The binder, a 67-residue minibinder, covered a mostly helical surface of a GNAT-family acetyltransferase from Parvimonas. This surface combined exposed aromatic and other nonpolar side chains with many acidic ones, and was bordered by loops. All structures and binding effects described here were computed predictions, not measurements.

Target sequence: MIKLLTLEEIKNKKYEIAKIYKEVFKTDDSTADFLVTRIDESLGLNIIICGAFEEEKLIGFVYGVDFLKENWWAMQIDEKLPKGTDWYKNTFELNELAVLEKYQSKGYGKELMKCLIENFKGDKILLSTKKFENEKVINFYHKLGFKDLINPFEYPNGEYETSIVLYLNK

Starting binder: MGKKFPKTPEEAIARLRELSPDSEESFEVMERDGKYYLFYFKFPLPPSTYEVTKEQFEEAKRLIEAL

Structure prediction before any mutation:
């Protein structure tokens, strides 16, 4: 079952969300705690979280927020686009998409994305994903109608792997 | 007791003062459009952004360069 979370459900499930992130991305408790804090800070930023459930257990999620032009990632994108473009206006940022490994390749990622696409405010969604050895994920977004905005997208100090910035217009 | 997420520019700078060179956390600074920024990275998540004063920026820059 796929469900758009209410604000109260987000507050109640943020620790479960962070645990799924930790497991999927193979990270640690301090990173999970950082994600909880990030979600808390986003409660006033038109956050959207969709959850995937098996027998009332959360097994995957997608979340995003309205794009803030003053955040670090916005500044990196802005450096690569023509000046005078107000690309960030009416734009939703997809922050994280995760499905527990046991439940992957069963359509949950697609249904989570459909829930996000149906519920975000604004005109378009932006995301990035790694460019290399990632064809399955890139094709997943292309099949949902995402197109390349910046390819390749390289971070100035190598903070993250070489990526592709993708976008979807409503 | 686990590490706490810095919520203010002051807390972020305090965290930077205590940062060891082998930490998985890192910081960057940027001056842009007459404003000064401190970024706090806890990989693989996106960083937090703090607008800081010029004085805080110069201190953070010195601390980062010393790592």
């Amino acid at each position: 079952m796929i469900k758009l979370l209410t604000l109260e459900e987000i507050k109640n499930k943020k620790y479960e969300i962070a645990k799924i992130y930790k497991e999927v991305f193979k990270t640690d408790d301090s990173t999970a705690d950082f994600l909880v804090t990030r979600i808390d800070e986003s409660l006033g930023l038109n956050i959207i979280i969709c959850g995937a459930f098996e027998e009332e257990k959360l097994i995957g999620f997608v979340y995003g927020v309205d794009f803030l032009k003053e955040n670090w990632w916005a500044m990196q994108i802005d450096e690569k686009l023509p000046k005078g473009t107000d690309w960030y206006k009416n734009t939703f940022e997809l922050n994280e998409l995760a499905v527990l490994e046991k439940y992957q390749s069963k359509g949950y990622g697609k249904e989570l994305m459909k829930c996000l696409i149906e519920n975000f405010k604004g005109d378009k969604i932006l995301l990035s994903t790694k460019k290399f050895e990632n064809e399955k994920v890139i094709n997943f977004y292309h099949k949902l109608g995402f197109k390349d905005l910046i390819n390749p997208f390289e971070y100035p100090n190598g903070e993250y792997e070489t990526s592709i910035v993708l976008y979807l217009n409503k | 007791m686990g590490k706490k997420f810095p919520k203010t520019p002051e807390e972020a700078i305090a965290r930077l003062r205590e940062l060891s060179p082998d930490s998985e956390e890192s910081f960057e600074v940027m001056e842009r459009d007459g404003k000064y920024y401190l970024f706090y990275f806890k990989f693989p998540l996106p960083p937090s952004t703090y607008e800081v004063t010029k004085e805080q920026f110069e201190e953070a820059k010195r601390l980062i360069e010393a790592l």

The binder's strands and loops lay against the target's helical stretch from Ser30 to Glu41, a patch formed by Trp72 and Met75, and a loop carrying Glu159 and Tyr160. Each mutant was made from, and compared with, the best design up to that point, called the parent.

## Mutant 1: Ser48Leu

With Ser48Leu, binding to the target was predicted to be better. In the binder's third strand, serine had only grazed target Phe34 and Arg38, whereas leucine rested against the Phe34 ring. Covering more of this nonpolar surface probably accounted for the gain. This mutant became the parent.

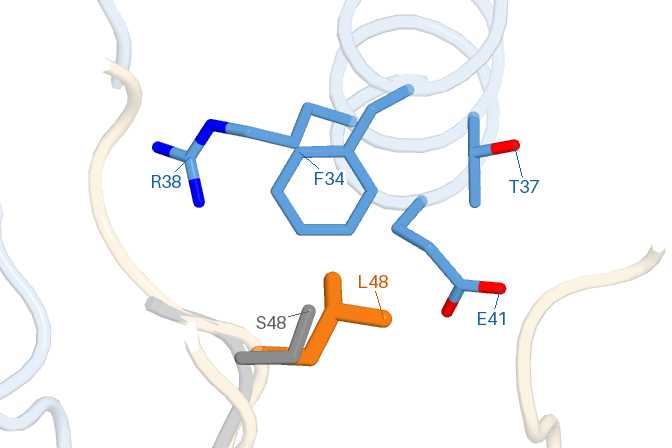
Ser48Leu near target Phe34, Thr37, Arg38 and Glu41, with the old side chain in gray, the new one in orange and target residues in blue. Dashes in these pictures mark polar contacts in a single prediction; the description keeps to bonds found in a majority of the models.

## Mutant 2: Phe41Thr

Swapping in Phe41Thr left a far weaker predicted binder. From the second strand, phenylalanine had reached target Trp72, Glu159 and Tyr160, but the short threonine only brushed Phe34 and Tyr160. New hydrogen bonds from binder Ser26 and Glu28 apparently could not replace a ring bridging two parts of the target. The parent was kept.

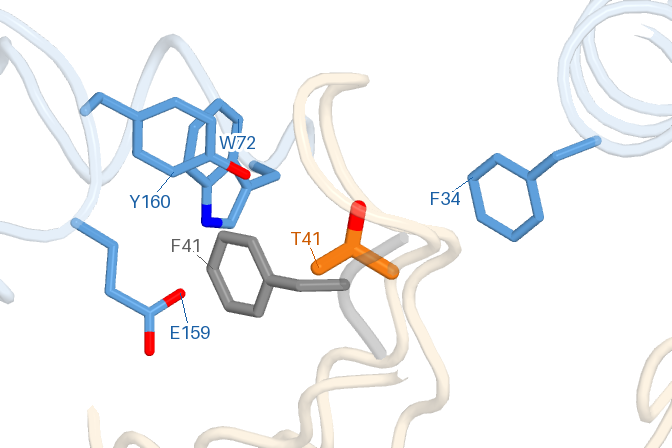
Phe41Thr with target Phe34, Trp72, Glu159 and Tyr160.

## Mutant 3: Phe39Tyr/Leu48Gly

As a result of Phe39Tyr/Leu48Gly, predicted affinity fell sharply. In the second strand, Tyr39 kept the contact with target Trp72 but lost Met75, while Gly48 gave up the leucine's packing against Phe34. Both swaps reduced nonpolar contact, and their shares of the loss could not be separated. Neither was carried forward.

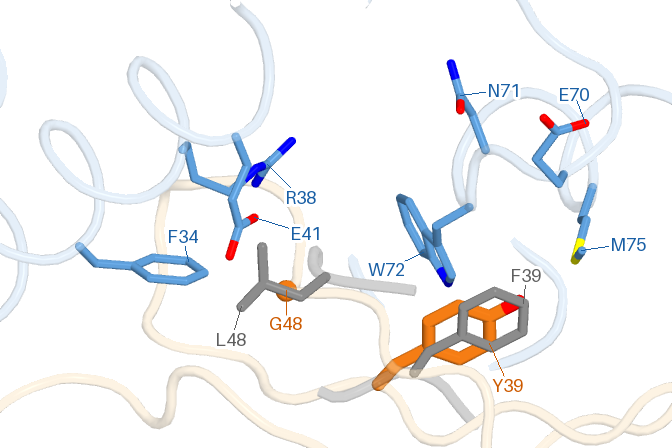
Phe39Tyr/Leu48Gly with target Phe34, Arg38, Glu41, Glu70, Asn71, Trp72 and Met75.

## Mutant 4: Glu28Ala

Once Glu28Ala was made, the modelled binder gripped the target about as tightly as the parent did. The first-strand glutamate had hydrogen-bonded to target Trp72 but also lay against the like-charged Glu159. Alanine made no lasting contact, so the lost bond and the relieved repulsion may have cancelled. Glu28 was retained.

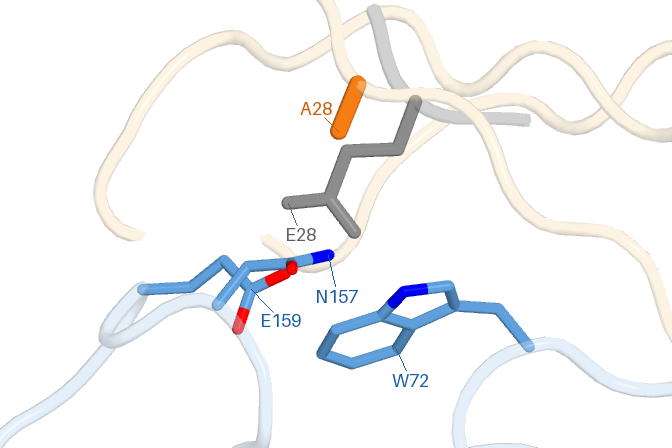
Glu28Ala with target Trp72, Asn157 and Glu159.

## Mutant 5: Glu28Ser/Leu45Phe

Glu28Ser/Leu45Phe seemed to hurt predicted binding severely. Ser28 hardly reached target Glu159. In the loop between the binder's second and third strands, Phe45 kept the leucine's contacts with target Tyr21, Thr31, Phe34 and Leu35 and extended to Arg38 and Glu96, while its neighbours Phe43 and Pro44 lost contacts. Since alanine had been tolerated at position 28, crowding by the new ring was the likelier cause, though it was not tested alone. The parent was unchanged.

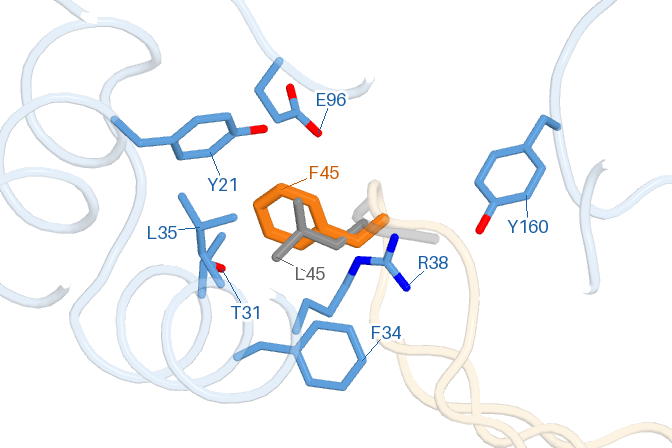
Leu45Phe with target Tyr21, Thr31, Phe34, Leu35, Arg38, Glu96 and Tyr160.

## Mutant 6: Leu48Phe

Modelling Leu48Phe suggested poorer binding. The ring still met target Phe34 and also reached Glu41, but binder Phe5 lost its contact with target Asp33. Leucine may have been large enough to cover Phe34 without disturbing its surroundings, as a rigid ring might. Leu48 stayed.

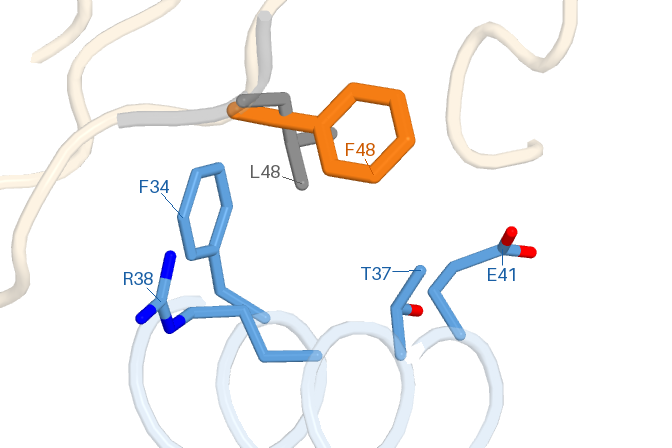
Leu48Phe with target Phe34, Thr37, Arg38 and Glu41.

## Mutant 7: Lys42Leu

With Lys42Leu, the prediction was for better binding. This loop lysine had lain against target Ser30 and Phe34 and hydrogen-bonded to Thr31. Leucine kept the packing without that bond, and the backbone of binder Lys3 gained a hydrogen bond to target Asp33. A nonpolar side chain probably suited the edge of Phe34 better than a charged one, which is costly to shield from water. This mutant became the parent.

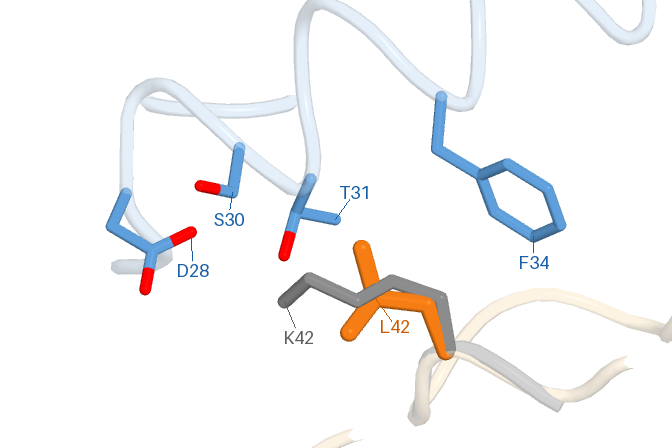
Lys42Leu with target Asp28, Ser30, Thr31 and Phe34.

## Mutant 8: Phe39Gly

Swapping in Phe39Gly gave a much weaker binder in the model. Phenylalanine had covered target Trp72 and Met75, whereas glycine scarcely approached Trp72. Binder Glu28 and Met30 gained contacts with that tryptophan, but evidently did not make up for the missing ring. Glycine may also have loosened the strand. The swap was discarded.

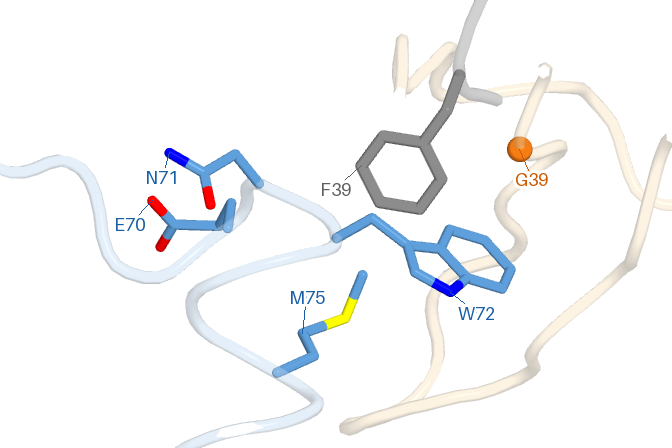
Phe39Gly with target Glu70, Asn71, Trp72 and Met75.

## Mutant 9: Leu45Met

As a result of Leu45Met, computed affinity decreased steeply. Methionine preserved the contacts with target Tyr21, Thr31, Phe34 and Leu35 and the backbone hydrogen bond to Tyr160, and added Arg38, so the contacts did not explain the loss. Together with the earlier phenylalanine, the result suggested a pocket matched to leucine's compact, branched shape. Leu45 was retained.

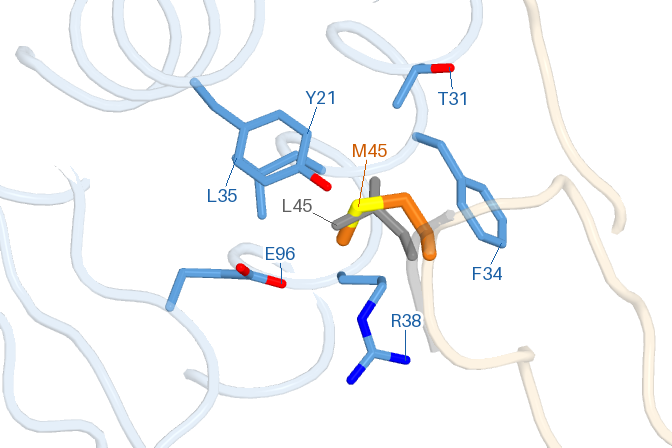
Leu45Met with target Tyr21, Thr31, Phe34, Leu35, Arg38 and Glu96.

## Mutant 10: Leu48Phe with Leu42 present

Once Leu48Phe was made in the newer parent, the predicted grip was again looser. The ring spread beyond target Phe34 to Thr37, Arg38 and Glu41, while binder Lys3 and Phe5 both lost contact with target Asp33. The repeated loss at Phe5 suggested that extra bulk here displaced the binder's N-terminal loop. The parent was kept.

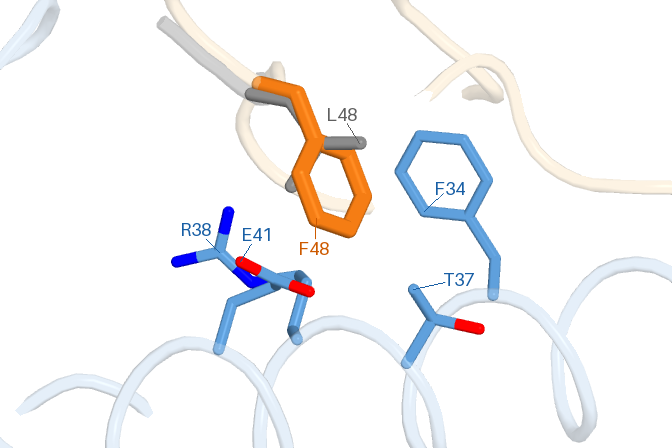
Leu48Phe in the newer parent, with target Phe34, Thr37, Arg38 and Glu41.

## Mutant 11: Lys3Arg/Arg32Tyr

Lys3Arg/Arg32Tyr appeared to help predicted binding. In the N-terminal loop, Arg3 kept the backbone hydrogen bond to target Asp33, added one to Ser30 and lay against both residues. In the first strand, Tyr32 gave up the arginine's salt bridges to target Asp78 and Glu79, but stayed against Met75 and both contacted and hydrogen-bonded to Asp78. Exposed salt bridges often contribute little, which may have made this exchange affordable. Either swap could have supplied the gain, and both were carried forward in the new parent.

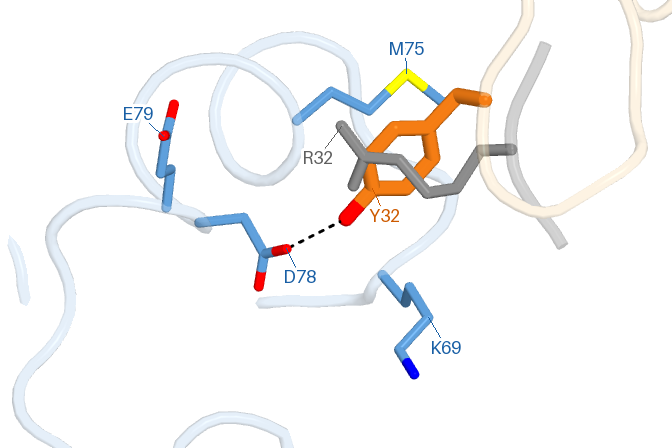
Arg32Tyr with target Lys69, Met75, Asp78 and Glu79.

## Mutant 12: Phe5His/Tyr32Arg

The calculation for Phe5His/Tyr32Arg indicated far poorer binding. Phe5 had lain along target Asp33, Phe34 and Thr37. Histidine hydrogen-bonded to Asp33 and to the helix backbone but lost Thr37, and binder Arg3 came away from Asp33. Arg32 regained its salt bridge to target Asp78. The new polar bonds may have been a poor trade for nonpolar packing, but neither swap was isolated. Both were dropped.

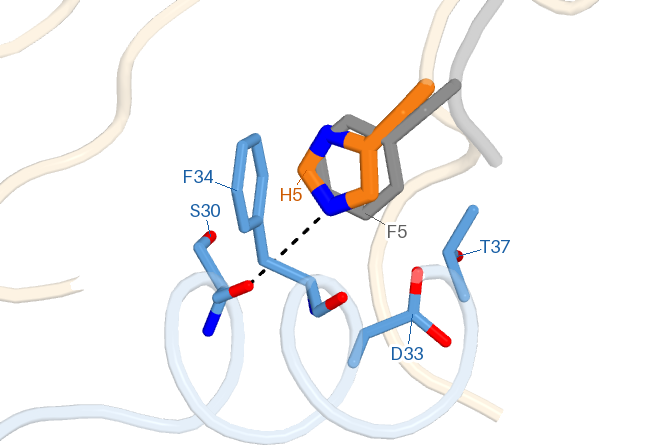
Phe5His with target Ser30, Asp33, Phe34 and Thr37.

## Mutant 13: Met1Arg

With Met1Arg, binding was expected to be comparable to the parent's. The terminal methionine had only skimmed target Asp33, and arginine instead lay against Tyr15. A contact from a presumably mobile chain end seemed to add little. Met1 stayed.

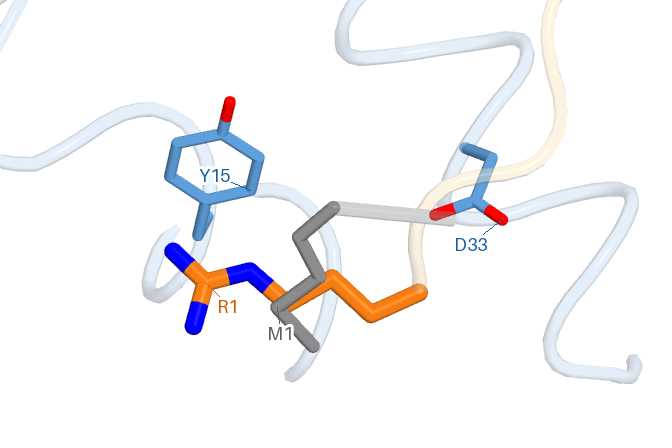
Met1Arg with target Tyr15 and Asp33, the old binder laid onto the new pose.

## Mutant 14: Met30Val

Swapping in Met30Val left an about equally good predicted binder. The shorter valine in the first strand gave up most of the contact with target Met75, and binder Tyr32 exchanged its contacts with target Asp78 for one with Lys69. Met75 remained covered by other binder side chains, which probably made Met30 dispensable. The parent was unchanged.

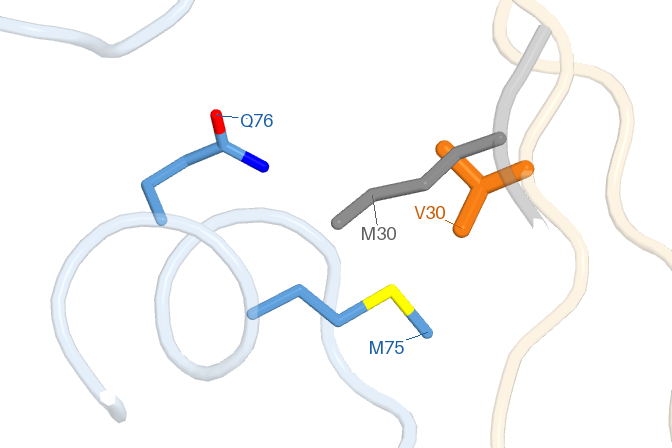
Met30Val with target Met75 and Gln76.

## Mutant 15: Met1Gln/Phe43Lys

After Met1Gln/Phe43Lys, predicted affinity held. Gln1 remained at the fringe of the interface. Lys43 lay against target Glu159 and Tyr160, as the loop phenylalanine had, and hydrogen-bonded to the Glu159 backbone, while binder Pro44 lost its backbone bond to Tyr160. The long lysine chain seemed able to stand in for a ring at this acidic edge. Neither swap was kept.

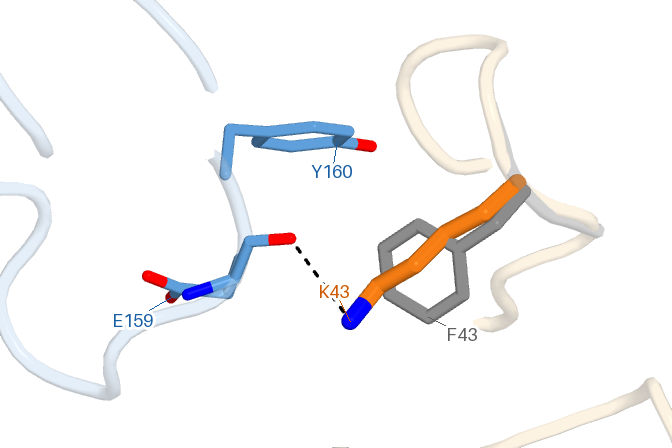
Phe43Lys with target Glu159 and Tyr160.

## Mutant 16: Phe5Pro

Once Phe5Pro was made, the binder was predicted to hold the target far more loosely. Proline still touched target Phe34 and Thr37 but not Asp33, and binder Arg3 lost its hold on Ser30 and its backbone bond to Asp33. Arg3 had also slipped in the histidine mutant, suggesting that Phe5 both covered the helix and positioned the N-terminal loop. Phe5 was retained.

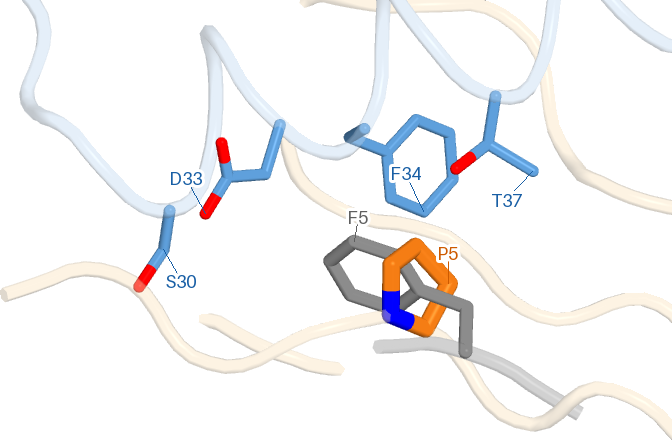
Phe5Pro with target Ser30, Asp33, Phe34 and Thr37.

## Mutant 17: Glu24Asp/Asp33His

Glu24Asp/Asp33His looked neutral for predicted binding. Shortening the binder's loop residue 24 drew its negative charge away from target Asp28. Binder residue 33, also in a loop, went from a glancing contact with target Lys69 to one with Asp78. Both positions appeared too peripheral to matter much, and the parent was kept.

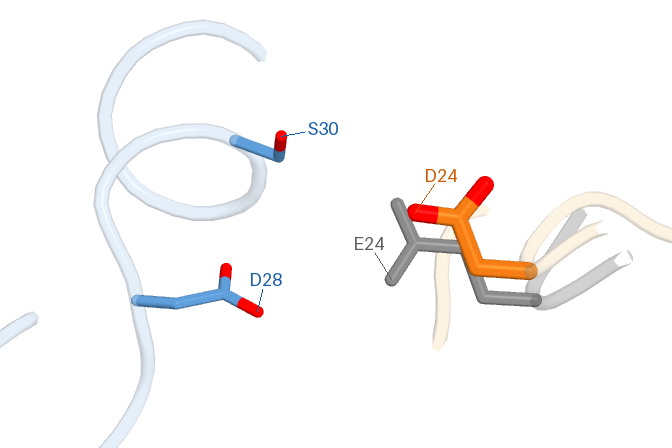
Glu24Asp with target Asp28 and Ser30.

## Mutant 18: Tyr32His

Modelling Tyr32His suggested unchanged binding. Histidine still lay against target Met75 and Asp78 but lacked the tyrosine's hydrogen bond to Asp78. That bond had also been lost without evident cost in Met30Val, so it was probably inessential. Tyr32 stayed.

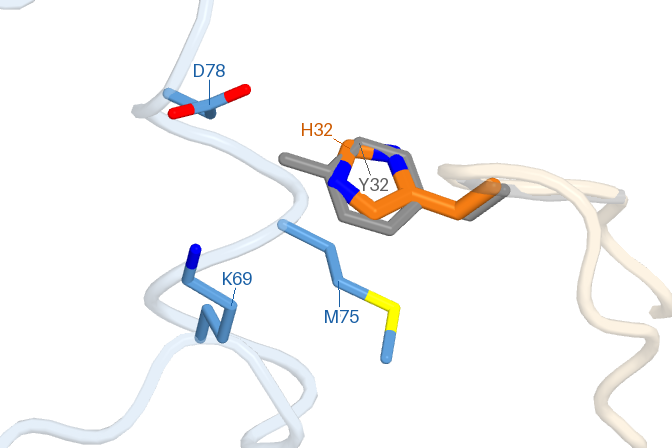
Tyr32His with target Lys69, Met75 and Asp78.

## Final design and target preferences

The best design was mutant 11, carrying Lys3Arg/Arg32Tyr/Lys42Leu/Ser48Leu. It was predicted to bind far better than the starting binder, with a confidently modelled interface.

Final binder: MGRKFPKTPEEAIARLRELSPDSEESFEVMEYDGKYYLFYFLFPLPPLTYEVTKEQFEEAKRLIEAL

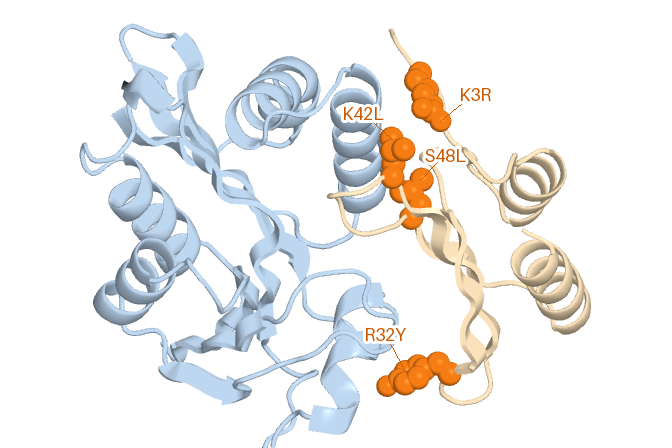
The final complex, with the target in pale blue, the binder in pale orange and the side chains that differ from the start as orange spheres.

The predictions favored well-fitted nonpolar side chains around target Phe34: phenylalanine at binder position 5 and leucine at 42, 45 and 48. Leu45 also met target Tyr21, Thr31 and Leu35, with its backbone bonded to Tyr160. Phenylalanines at binder positions 39 and 41 carried the other side of the interface, covering target Trp72 and reaching Met75 and Glu159, respectively. Arg3, against target Ser30 and Asp33, was favored jointly with Tyr32, against Met75 and Asp78, although histidine served about as well at 32.

The models argued against small residues at binder positions 39 and 41, proline and possibly histidine at 5, phenylalanine at 48, and methionine and probably phenylalanine at 45. Positions 1, 24, 28, 30, 33 and 43 accepted swaps without predicted gain, even where a repulsion was relieved. Overall, the predictions favored side chains whose size and shape matched the target's nonpolar patches over those that simply reached more residues.